# A nanobody against a RelE/ParE family toxin

The target was a type II toxin-antitoxin system RelE/ParE family toxin from Pseudomonadota.

Target sequence: MPNLTFTERAQADMLQAWLYIADENLAAADGVLAAIERDAGALLLQPLMGRTRPELGRLVRSWPTSTPYILYYVSEKAGITVLRVLHHARDVRLASFDQ

Starting nanobody, numbered sequentially along the chain: QVQLVESGGGLVQPGGSLRLSCAASGSTSGILVRGWYRQAPGKQRELVAHITGNGYIKYADSVKGRFTISRDNAKNTVYLQMNSLKPEDTAVYYCNERDLLRLLSSGGDEDAYQSWGQGTQVTVSS

Co-folded model of the target and the binder:
């Protein structure tokens, strides 16, 4: 079974997304994280569909979710590893994409 | 699943203070958000305060400056210090825990990523 993994940094990103939304609506905050997970799970079925982003790192790809957030990930033999989960308006040039 | 046990509720006069405690048993791993909600008769349950594992805190506007949430990681316990209590603070207070990692794997099932305590009554009356 292919694996979906979120790095510690991606998990911190998701906490920040949750906090930002939960300030106004806790159910919406929960819903955004659930939607991100669902979209990442669907991506796992065809992991090469994301746009390549070599300027962010070798093998890095991006995939816009059904939420305002974009997945930044690598595809590996056992599945995908999500490196970052960032709002589409964020300047990614200032972010780290280390595994 | 984690079990949450509240204590510290009671009857208090206006202007008084109470300290609620919420002890958790079970796993403490994950990205945890722990907090307090309250529900007055005939009203919807509302957030009072929550605290994250990395220390971010939010209060409802109605309690800012009067209530303080804190935690003791060694005891796996979250506290709510309630000062300057008012009759409108009368409610059943519930401890809640969200595990955001379980949320990511739950498919949206609230019972899989949230746990609730049984509630403790706080009554503010002369």
């Amino acid at each position: 079974m292919p694996n979906l993994t979120f790095t510690e940094r991606a998990q911190a990103d998701m906490l920040q997304a949750w906090l930002y939304i939960a300030d106004e609506n806790l159910a919406a905050a929960d819903g955004v994280l659930a939607a991100i997970e669902r979209d990442a799970g669907a991506l796992l079925l065809q992991p090469l569909m994301g746009r390549t982003r070599p300027e962010l790192g070798r093998l890095v790809r991006s995939w816009p979710t059904s939420t305002p957030y974009i997945l930044y990930y690598v595809s590996e033999k056992a599945g995908i590893t999500v490196l970052r989960v960032l709002h589409h308006a964020r300047d990614v040039r200032l972010a780290s994409f280390d595994q | 699943q984690v079990q949450l046990v509240e204590s510290g509720g009671g009857l208090v006069q206006p202007g008084g203070s109470l300290r609620l405690s919420c002890a958790a048993s079970g796993s403490t791993s994950g990205i945890l958000v722990r907090g307090w909600y309250r529900q007055a008769p005939g009203k919807q349950r509302e957030l009072v305060a929550h605290i994250t594992g990395n220390g971010y805190i939010k209060y409802a506007d109605s309690v800012k400056g009067r209530f303080t949430i804190s935690r003791d990681n060694a005891k796996n316990t979250v506290y709510l210090q309630m000062n300057s209590l008012k009759p409108e603070d009368t409610a059943v207070y519930y401890c809640n825990e969200r595990d955001l990692l379980r949320l990511l794997s739950s498919g949206g099932d609230e019972d899989a990523y949230q746990s609730w305590g049984q509630g403790t009554q706080v009554t503010v009356s002369s």

All structures and binding changes here were predicted by computer, not measured in the lab.

## The CDRs and the target's helical face

Step 1. Per the predictions, p.Arg98Tyr/p.Tyr113Leu appeared to compromise binding. These CDR3 mutations removed a positive charge and exchanged an aromatic side chain for an aliphatic one. Neither the starting design nor the variant could be placed reliably on the target, so contacts could not explain the result.

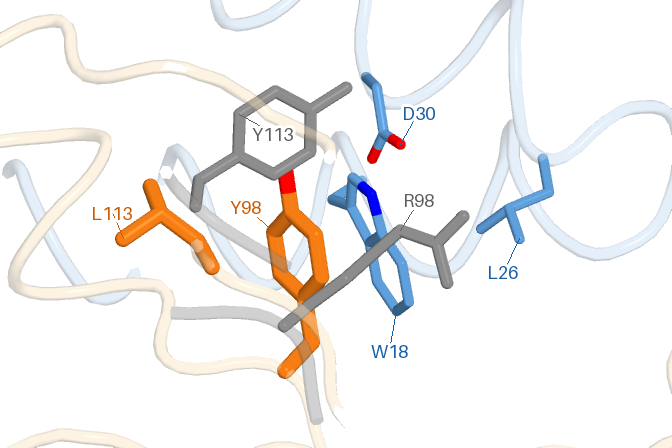
The p.Arg98Tyr/p.Tyr113Leu mutations near target Trp18, Leu26 and Asp30, with old side chains gray, new ones orange and target residues blue. In every panel, a dashed line is a polar contact in that particular model; the text counts only contacts that most of the models share.

Step 2. Next came p.Val33Leu/p.Tyr56Phe, which was predicted to hurt binding. It lengthened a CDR1 side chain and removed a hydroxyl from CDR2. The binding position was again uncertain, and the starting design remained the running best.

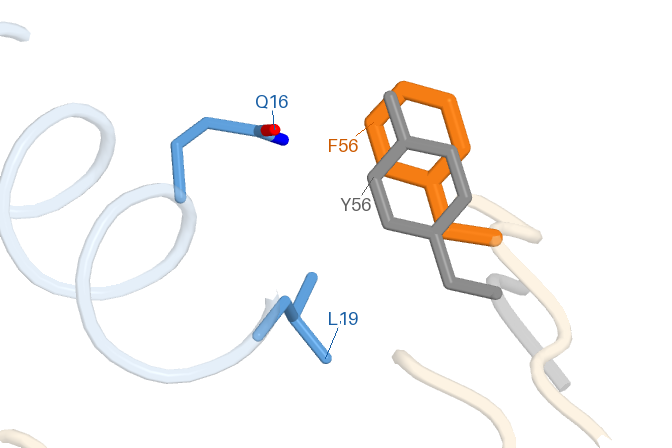
The p.Tyr56Phe mutation near target Gln16 and Leu19.

Step 3. With p.His50Val/p.Leu101Val swapped in, the nanobody ended up a stronger predicted binder and became the running best. It now had a credible pose, in which Val50 in CDR2 grazed the target's Leu19 and Val101 in CDR3 grazed its Gln11. The smaller side chains may have let the loops settle, though this step could not separate their effects.

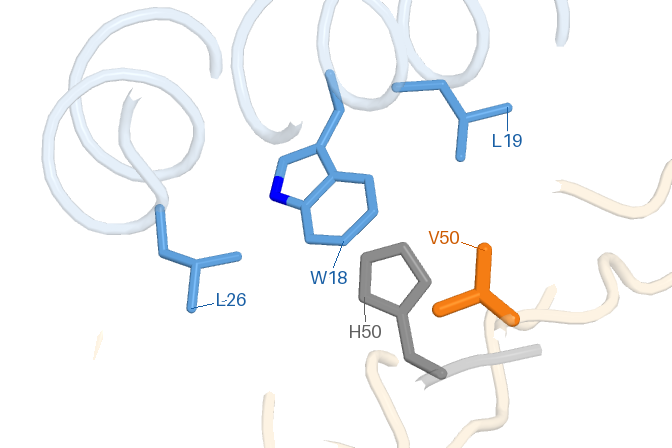
The p.His50Val mutation near target Trp18, Leu19 and Leu26.

## CDR2 and the middle of CDR3

Step 4. The binder was altered by p.Val50Phe/p.Leu104Ala, and its predicted grip loosened. Phe50 reached further than valine, resting against target Trp18 and Leu19. In CDR3, however, Leu104 had nestled among target Phe6, Gln11, Met14 and Glu37, and alanine kept only Glu37.

The pose shifted: binder Leu100 and Leu103 picked up target Trp18 and Asp30, respectively, while binder Lys58 left target Leu19 and binder Glu110 left target Ala34. Emptying the largely hydrophobic site around position 104 was a plausible cost, but neither mutation was tested alone.

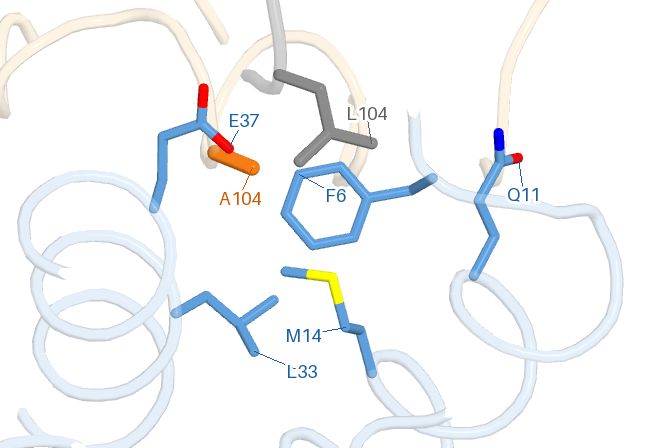
The p.Leu104Ala mutation near target Phe6, Gln11, Met14, Leu33 and Glu37.

Step 5. By the model's reckoning, the p.Leu104Pro variant was a weaker binder than the running best. Leucine's seat against target Phe6, Gln11, Met14 and Glu37 gave way to an uncertain pose. Proline has less reach and restricts the backbone, and either property could have unseated the loop.

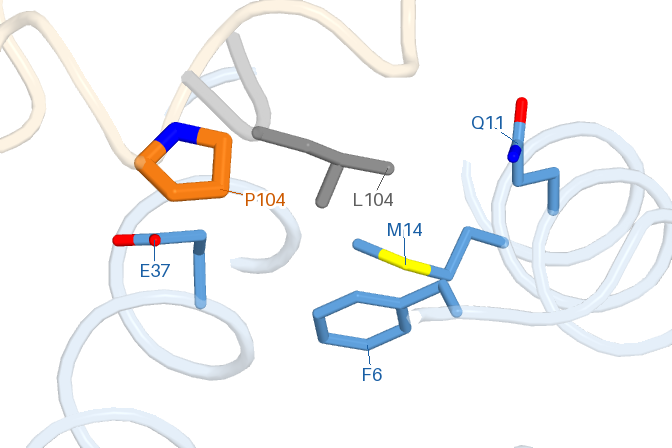
The p.Leu104Pro variant laid onto the earlier design's pose, near target Phe6, Gln11, Met14 and Glu37.

Step 6. The p.Thr52Ile mutation impaired predicted binding. Threonine and isoleucine both lay against the target's Leu15 from this CDR2 position, so the contacts offered no explanation. The extra hydrophobic bulk found no new partner.

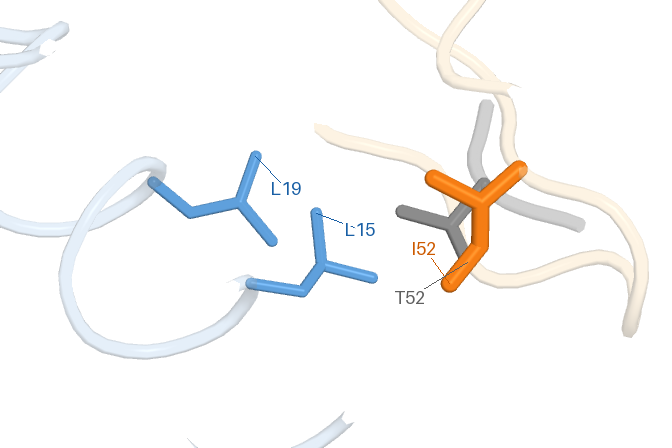
The p.Thr52Ile mutation near target Leu15 and Leu19.

Step 7. In the predictions, p.Leu103Ile appeared to weaken binding. Leucine in this CDR3 position had leaned on the target's Leu33, whereas the isoleucine variant had no dependable pose. The two residues are equal in size, which suggested that branching close to the backbone suited the site poorly.

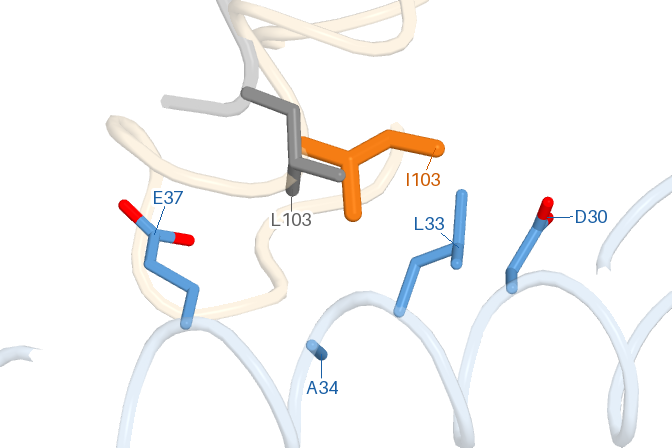
The p.Leu103Ile mutation near target Asp30, Leu33, Ala34 and Glu37.

## CDR3 beside the target's Asp30 to Arg38

Step 8. Then came p.Gly107Arg, which was computed to hurt binding. The glycine had just brushed target Glu37 and Arg38, and with arginine the binder could no longer be placed with confidence. Arginine could in principle pair with Glu37, but repulsion from Arg38 or the loss of glycine's backbone freedom may have mattered more.

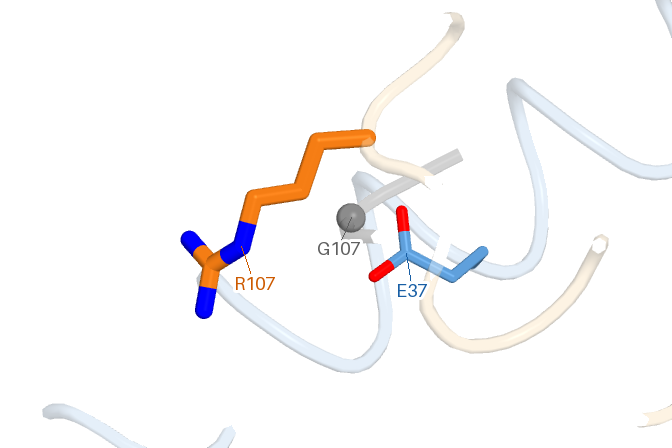
The p.Gly107Arg mutation near target Glu37.

Step 9. Swapping in p.Gly107Ser/p.Tyr113Pro left a weaker predicted binder. Before, Gly107 had skimmed target Glu37 and Arg38, while Tyr113 had lain against target Asp30 and hydrogen-bonded to it. Afterwards there was no reliable pose. Proline cannot donate that bond and both mutations stiffen the loop, so either could have been responsible.

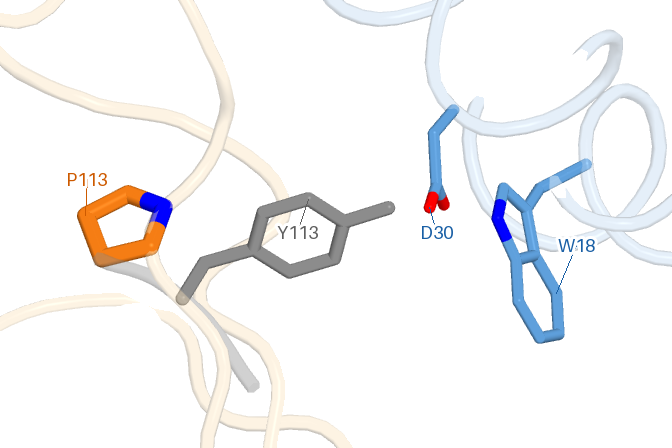
The p.Tyr113Pro mutation near target Trp18 and Asp30.

Step 10. The binder was altered by p.Leu103Phe, and its predicted grip tightened greatly. Where leucine had met only target Leu33, phenylalanine spread across Leu33, Ala34 and Glu37. Binder Tyr113 also gained a hydrogen bond to target Trp18 and contact with target Leu33, although binder Glu110 left target Ala34.

Alanine's small side chain leaves an open patch on a helix, and a broad, flat ring probably covered it better than leucine or isoleucine could. This variant became the running best.

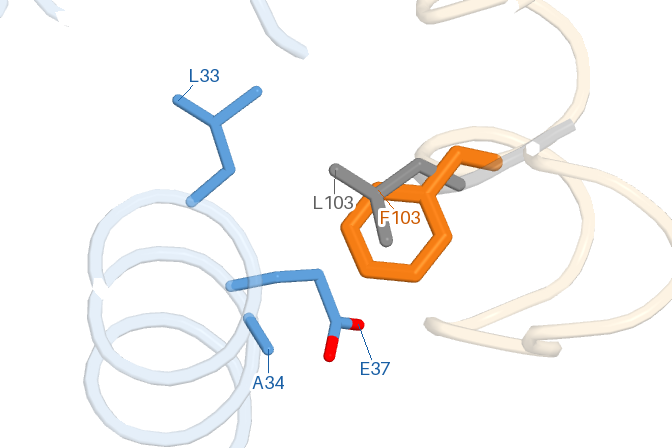
The p.Leu103Phe mutation near target Leu33, Ala34 and Glu37.

## Around the target's Trp18

Step 11. By the model's reckoning, the p.Leu32His/p.Val50His variant was a stronger binder than the running best, and it was carried forward. Position 32 in CDR1 made no lasting target contact with either residue. Position 50 regained its original histidine, trading valine's glancing touch on target Leu19 for packing against target Trp18.

Ring-on-ring contact may have helped, but an indirect effect of His32 could not be excluded. The result also cast doubt on whether Val50 had contributed to the gain in step 3.

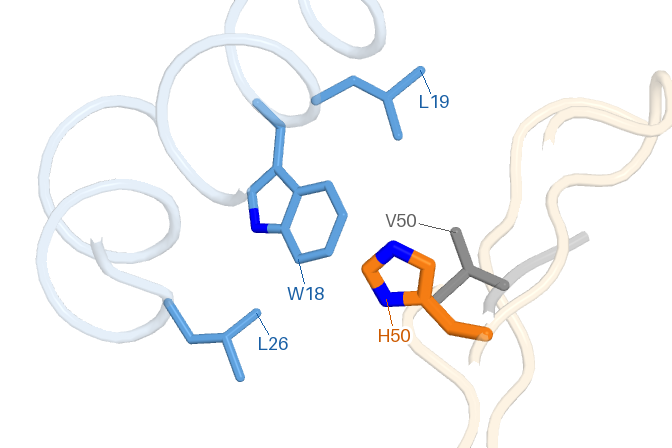
The p.Val50His mutation near target Trp18, Leu19 and Leu26.

Step 12. The p.Tyr113Ala mutation severely impaired predicted binding. The tyrosine had hydrogen-bonded to target Trp18 and Asp30 while lying against Asp30 and Leu33, and with alanine the pose became uncertain. Tyrosine combines a ring for packing with a hydroxyl that can donate and accept hydrogen bonds, and this partly polar site seemed to need that combination.

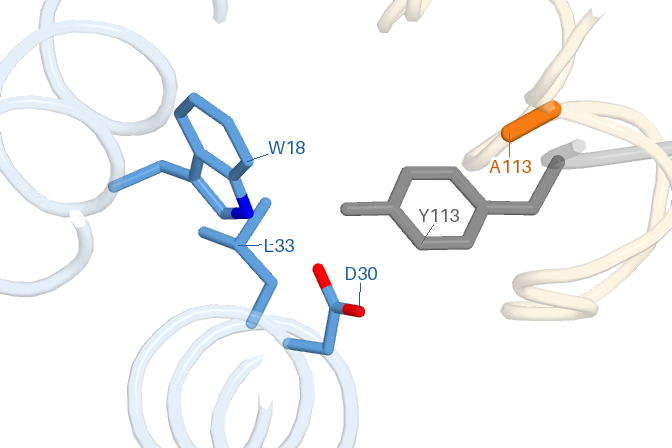
The p.Tyr113Ala mutation near target Trp18, Asp30 and Leu33.

## CDR3 and the target's Gln11 and Met14

Step 13. Per the predictions, p.Leu104Phe appeared to compromise binding badly. Leucine had been touching target Phe6, Met14 and Glu37; phenylalanine kept Phe6 and Met14 and met Gln11, but lost Glu37. Further along the loop, binder Tyr113 lost its hydrogen bond to target Trp18 and its packing against target Asp30.

The larger ring may have nudged CDR3 out of position. Together with the alanine and proline variants, this pointed to a site that fitted leucine's size and shape.

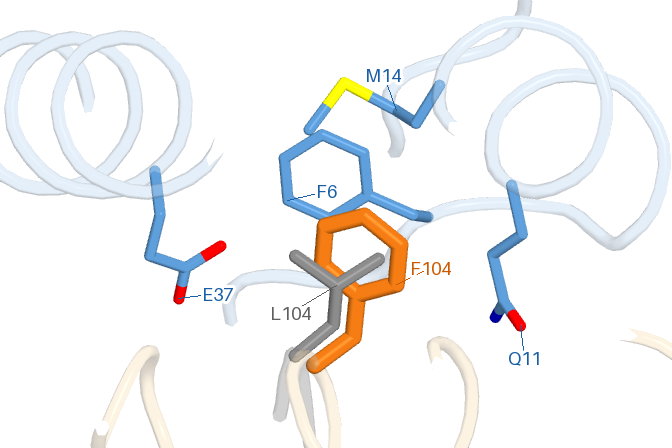
The p.Leu104Phe mutation near target Phe6, Gln11, Met14 and Glu37.

Step 14. Next was p.Leu100Ile, which was predicted to help binding and became the running best. Leucine had rested on target Gln11, Met14 and Leu15, and isoleucine kept Gln11 and Leu15 but gave up Met14. The contacts did not explain the gain, though isoleucine's more restricted shape may have steadied the loop.

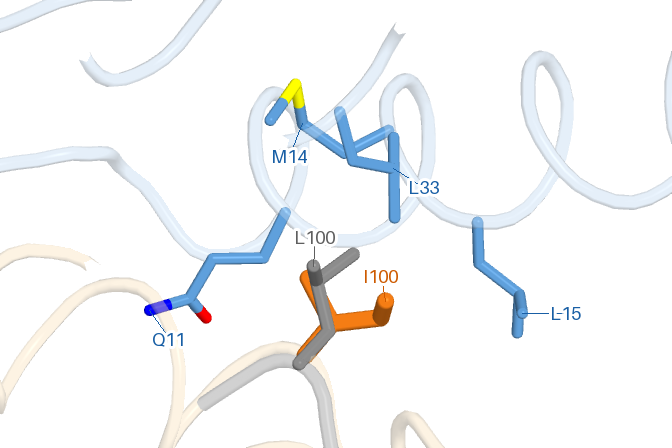
The p.Leu100Ile mutation near target Gln11, Met14, Leu15 and Leu33.

## The flanks of CDR3 and neighboring CDR1

Step 15. With p.Gly108Asp/p.Tyr113Thr swapped in, the nanobody ended up a far weaker predicted binder. Gly108 had grazed target Glu37, and Tyr113 had linked target Trp18, Asp30 and Leu33; neither replacement held a steady contact. The pose moved, with binder Ile100 leaving target Gln11 for Met14, Trp18 and Leu33, and binder Phe103 coming off target Leu33 and Ala34.

Threonine was probably too short to stand in for tyrosine, and aspartate may have been repelled by Glu37. Their shares of the loss could not be separated.

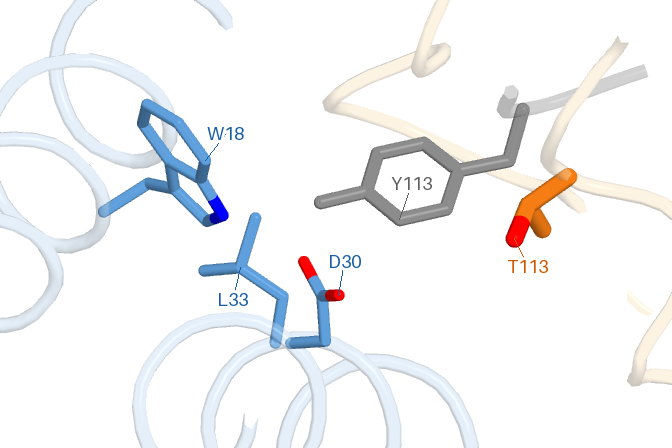
The p.Tyr113Thr mutation near target Trp18, Asp30 and Leu33.

Step 16. The binder was altered by p.Val101Leu, which loosened its predicted grip. The restored leucine pressed on target Gln11, which valine had only brushed, but binder Leu104 lost its own contact with Gln11. The longer side chain may have crowded out its neighbor. This isolated reversal supported the valine introduced in step 3.

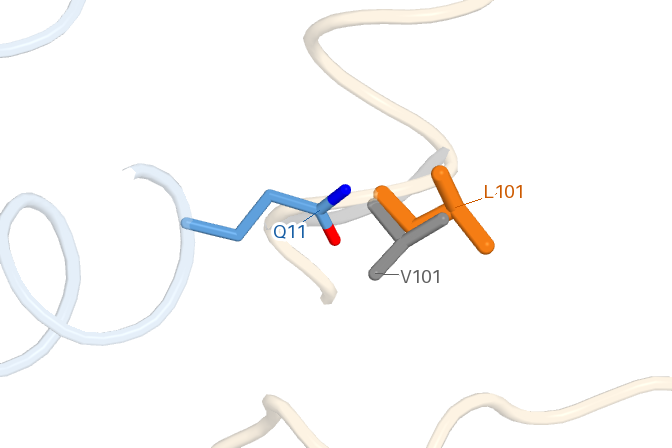
The p.Val101Leu mutation near target Gln11.

Step 17. By the model's reckoning, the p.His32Arg/p.Gln114Asn variant was a much weaker binder than the running best. His32 had by then come into light contact with target Leu15, which arginine did not maintain. Position 114 in CDR3 skimmed target Asp30 with either amide. Elsewhere, binder Lys58 gained contact with target Asp23 and binder Ile100 lost target Gln11. These modest changes did not account for so large a drop.

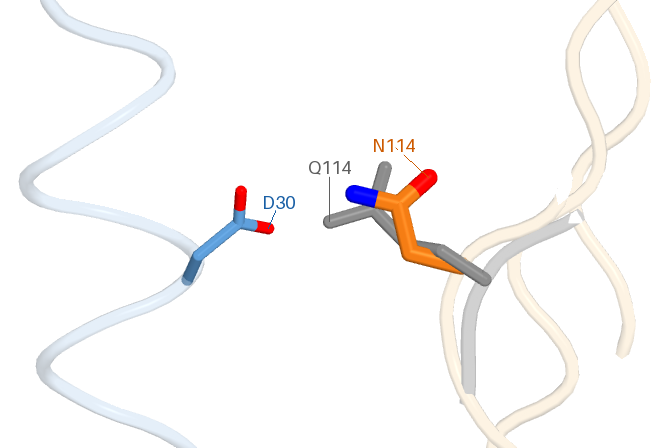
The p.Gln114Asn mutation near target Asp30.

Step 18. The p.Gly108Asn mutation sharply impaired predicted binding. Glycine's faint contact with target Glu37 became an equally faint one with target Arg38, while binder Tyr113 lost its hydrogen bond to target Trp18 and its packing on Asp30 and Leu33. Asparagine is neutral, so repulsion could not explain both replacements at 108. More likely, the glycine allowed a loop shape that positioned Tyr113.

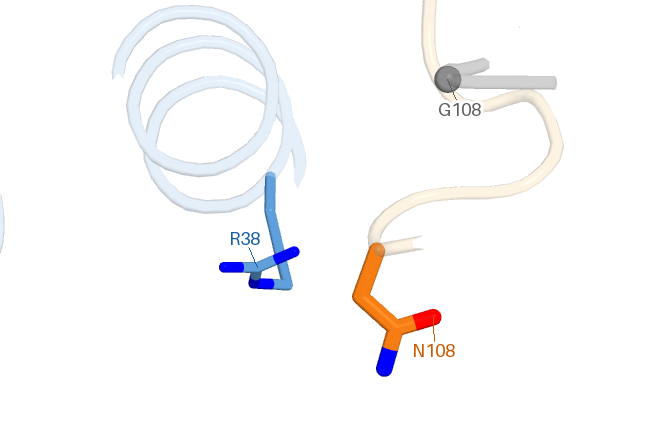
The p.Gly108Asn mutation near target Arg38, with the old binder laid onto the new pose.

## What the target wants from a binder

The best design overall came from step 14 and carried p.Leu32His/p.Leu100Ile/p.Leu101Val/p.Leu103Phe, with position 50 back at histidine. Its interface was modelled with confidence, and it was predicted to bind far better than the starting nanobody.

Final sequence: QVQLVESGGGLVQPGGSLRLSCAASGSTSGIHVRGWYRQAPGKQRELVAHITGNGYIKYADSVKGRFTISRDNAKNTVYLQMNSLKPEDTAVYYCNERDIVRFLSSGGDEDAYQSWGQGTQVTVSS

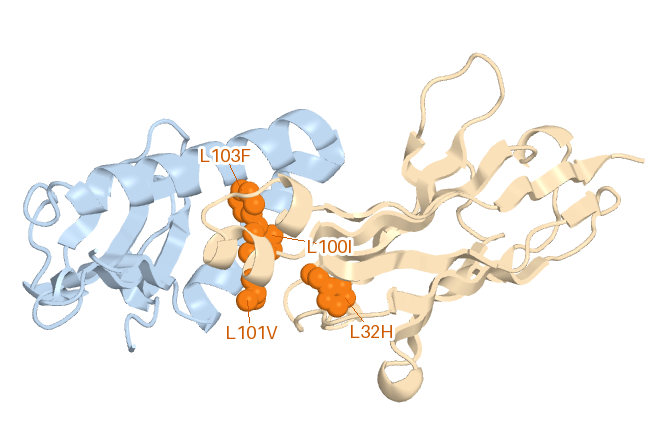
The whole final complex, with the target pale blue, the binder pale orange and side chains that differ from the start as orange spheres.

The predictions favored a CDR3 fitted closely to the target's largely helical face. They preferred an aromatic ring at binder position 103 over target Leu33, Ala34 and Glu37, and leucine at 104 against target Phe6, Gln11, Met14 and Glu37. Tyrosine suited 113, hydrogen-bonding to target Trp18 and Asp30. Beside target Gln11, the β-branched Ile100 and Val101 each did better than leucine.

The remaining support was not tested in isolation, apart from Thr52. Binder Val33, His50 and Arg98 surrounded target Trp18; binder Ile31, Thr52 and Tyr56 between them covered target Gln11, Leu15 and Leu19; and framework Tyr37 met target Leu26. Positive side chains matched the target's acids, with salt bridges from binder Lys58 to Asp23 and from binder Arg98 to Asp30.

The predictions argued against replacing binder Tyr113, Gly107 or Gly108, changing the size of Leu104, and placing isoleucine at 52 or 103. They favored added bulk only where it covered more of the target without dislodging the rest of CDR3.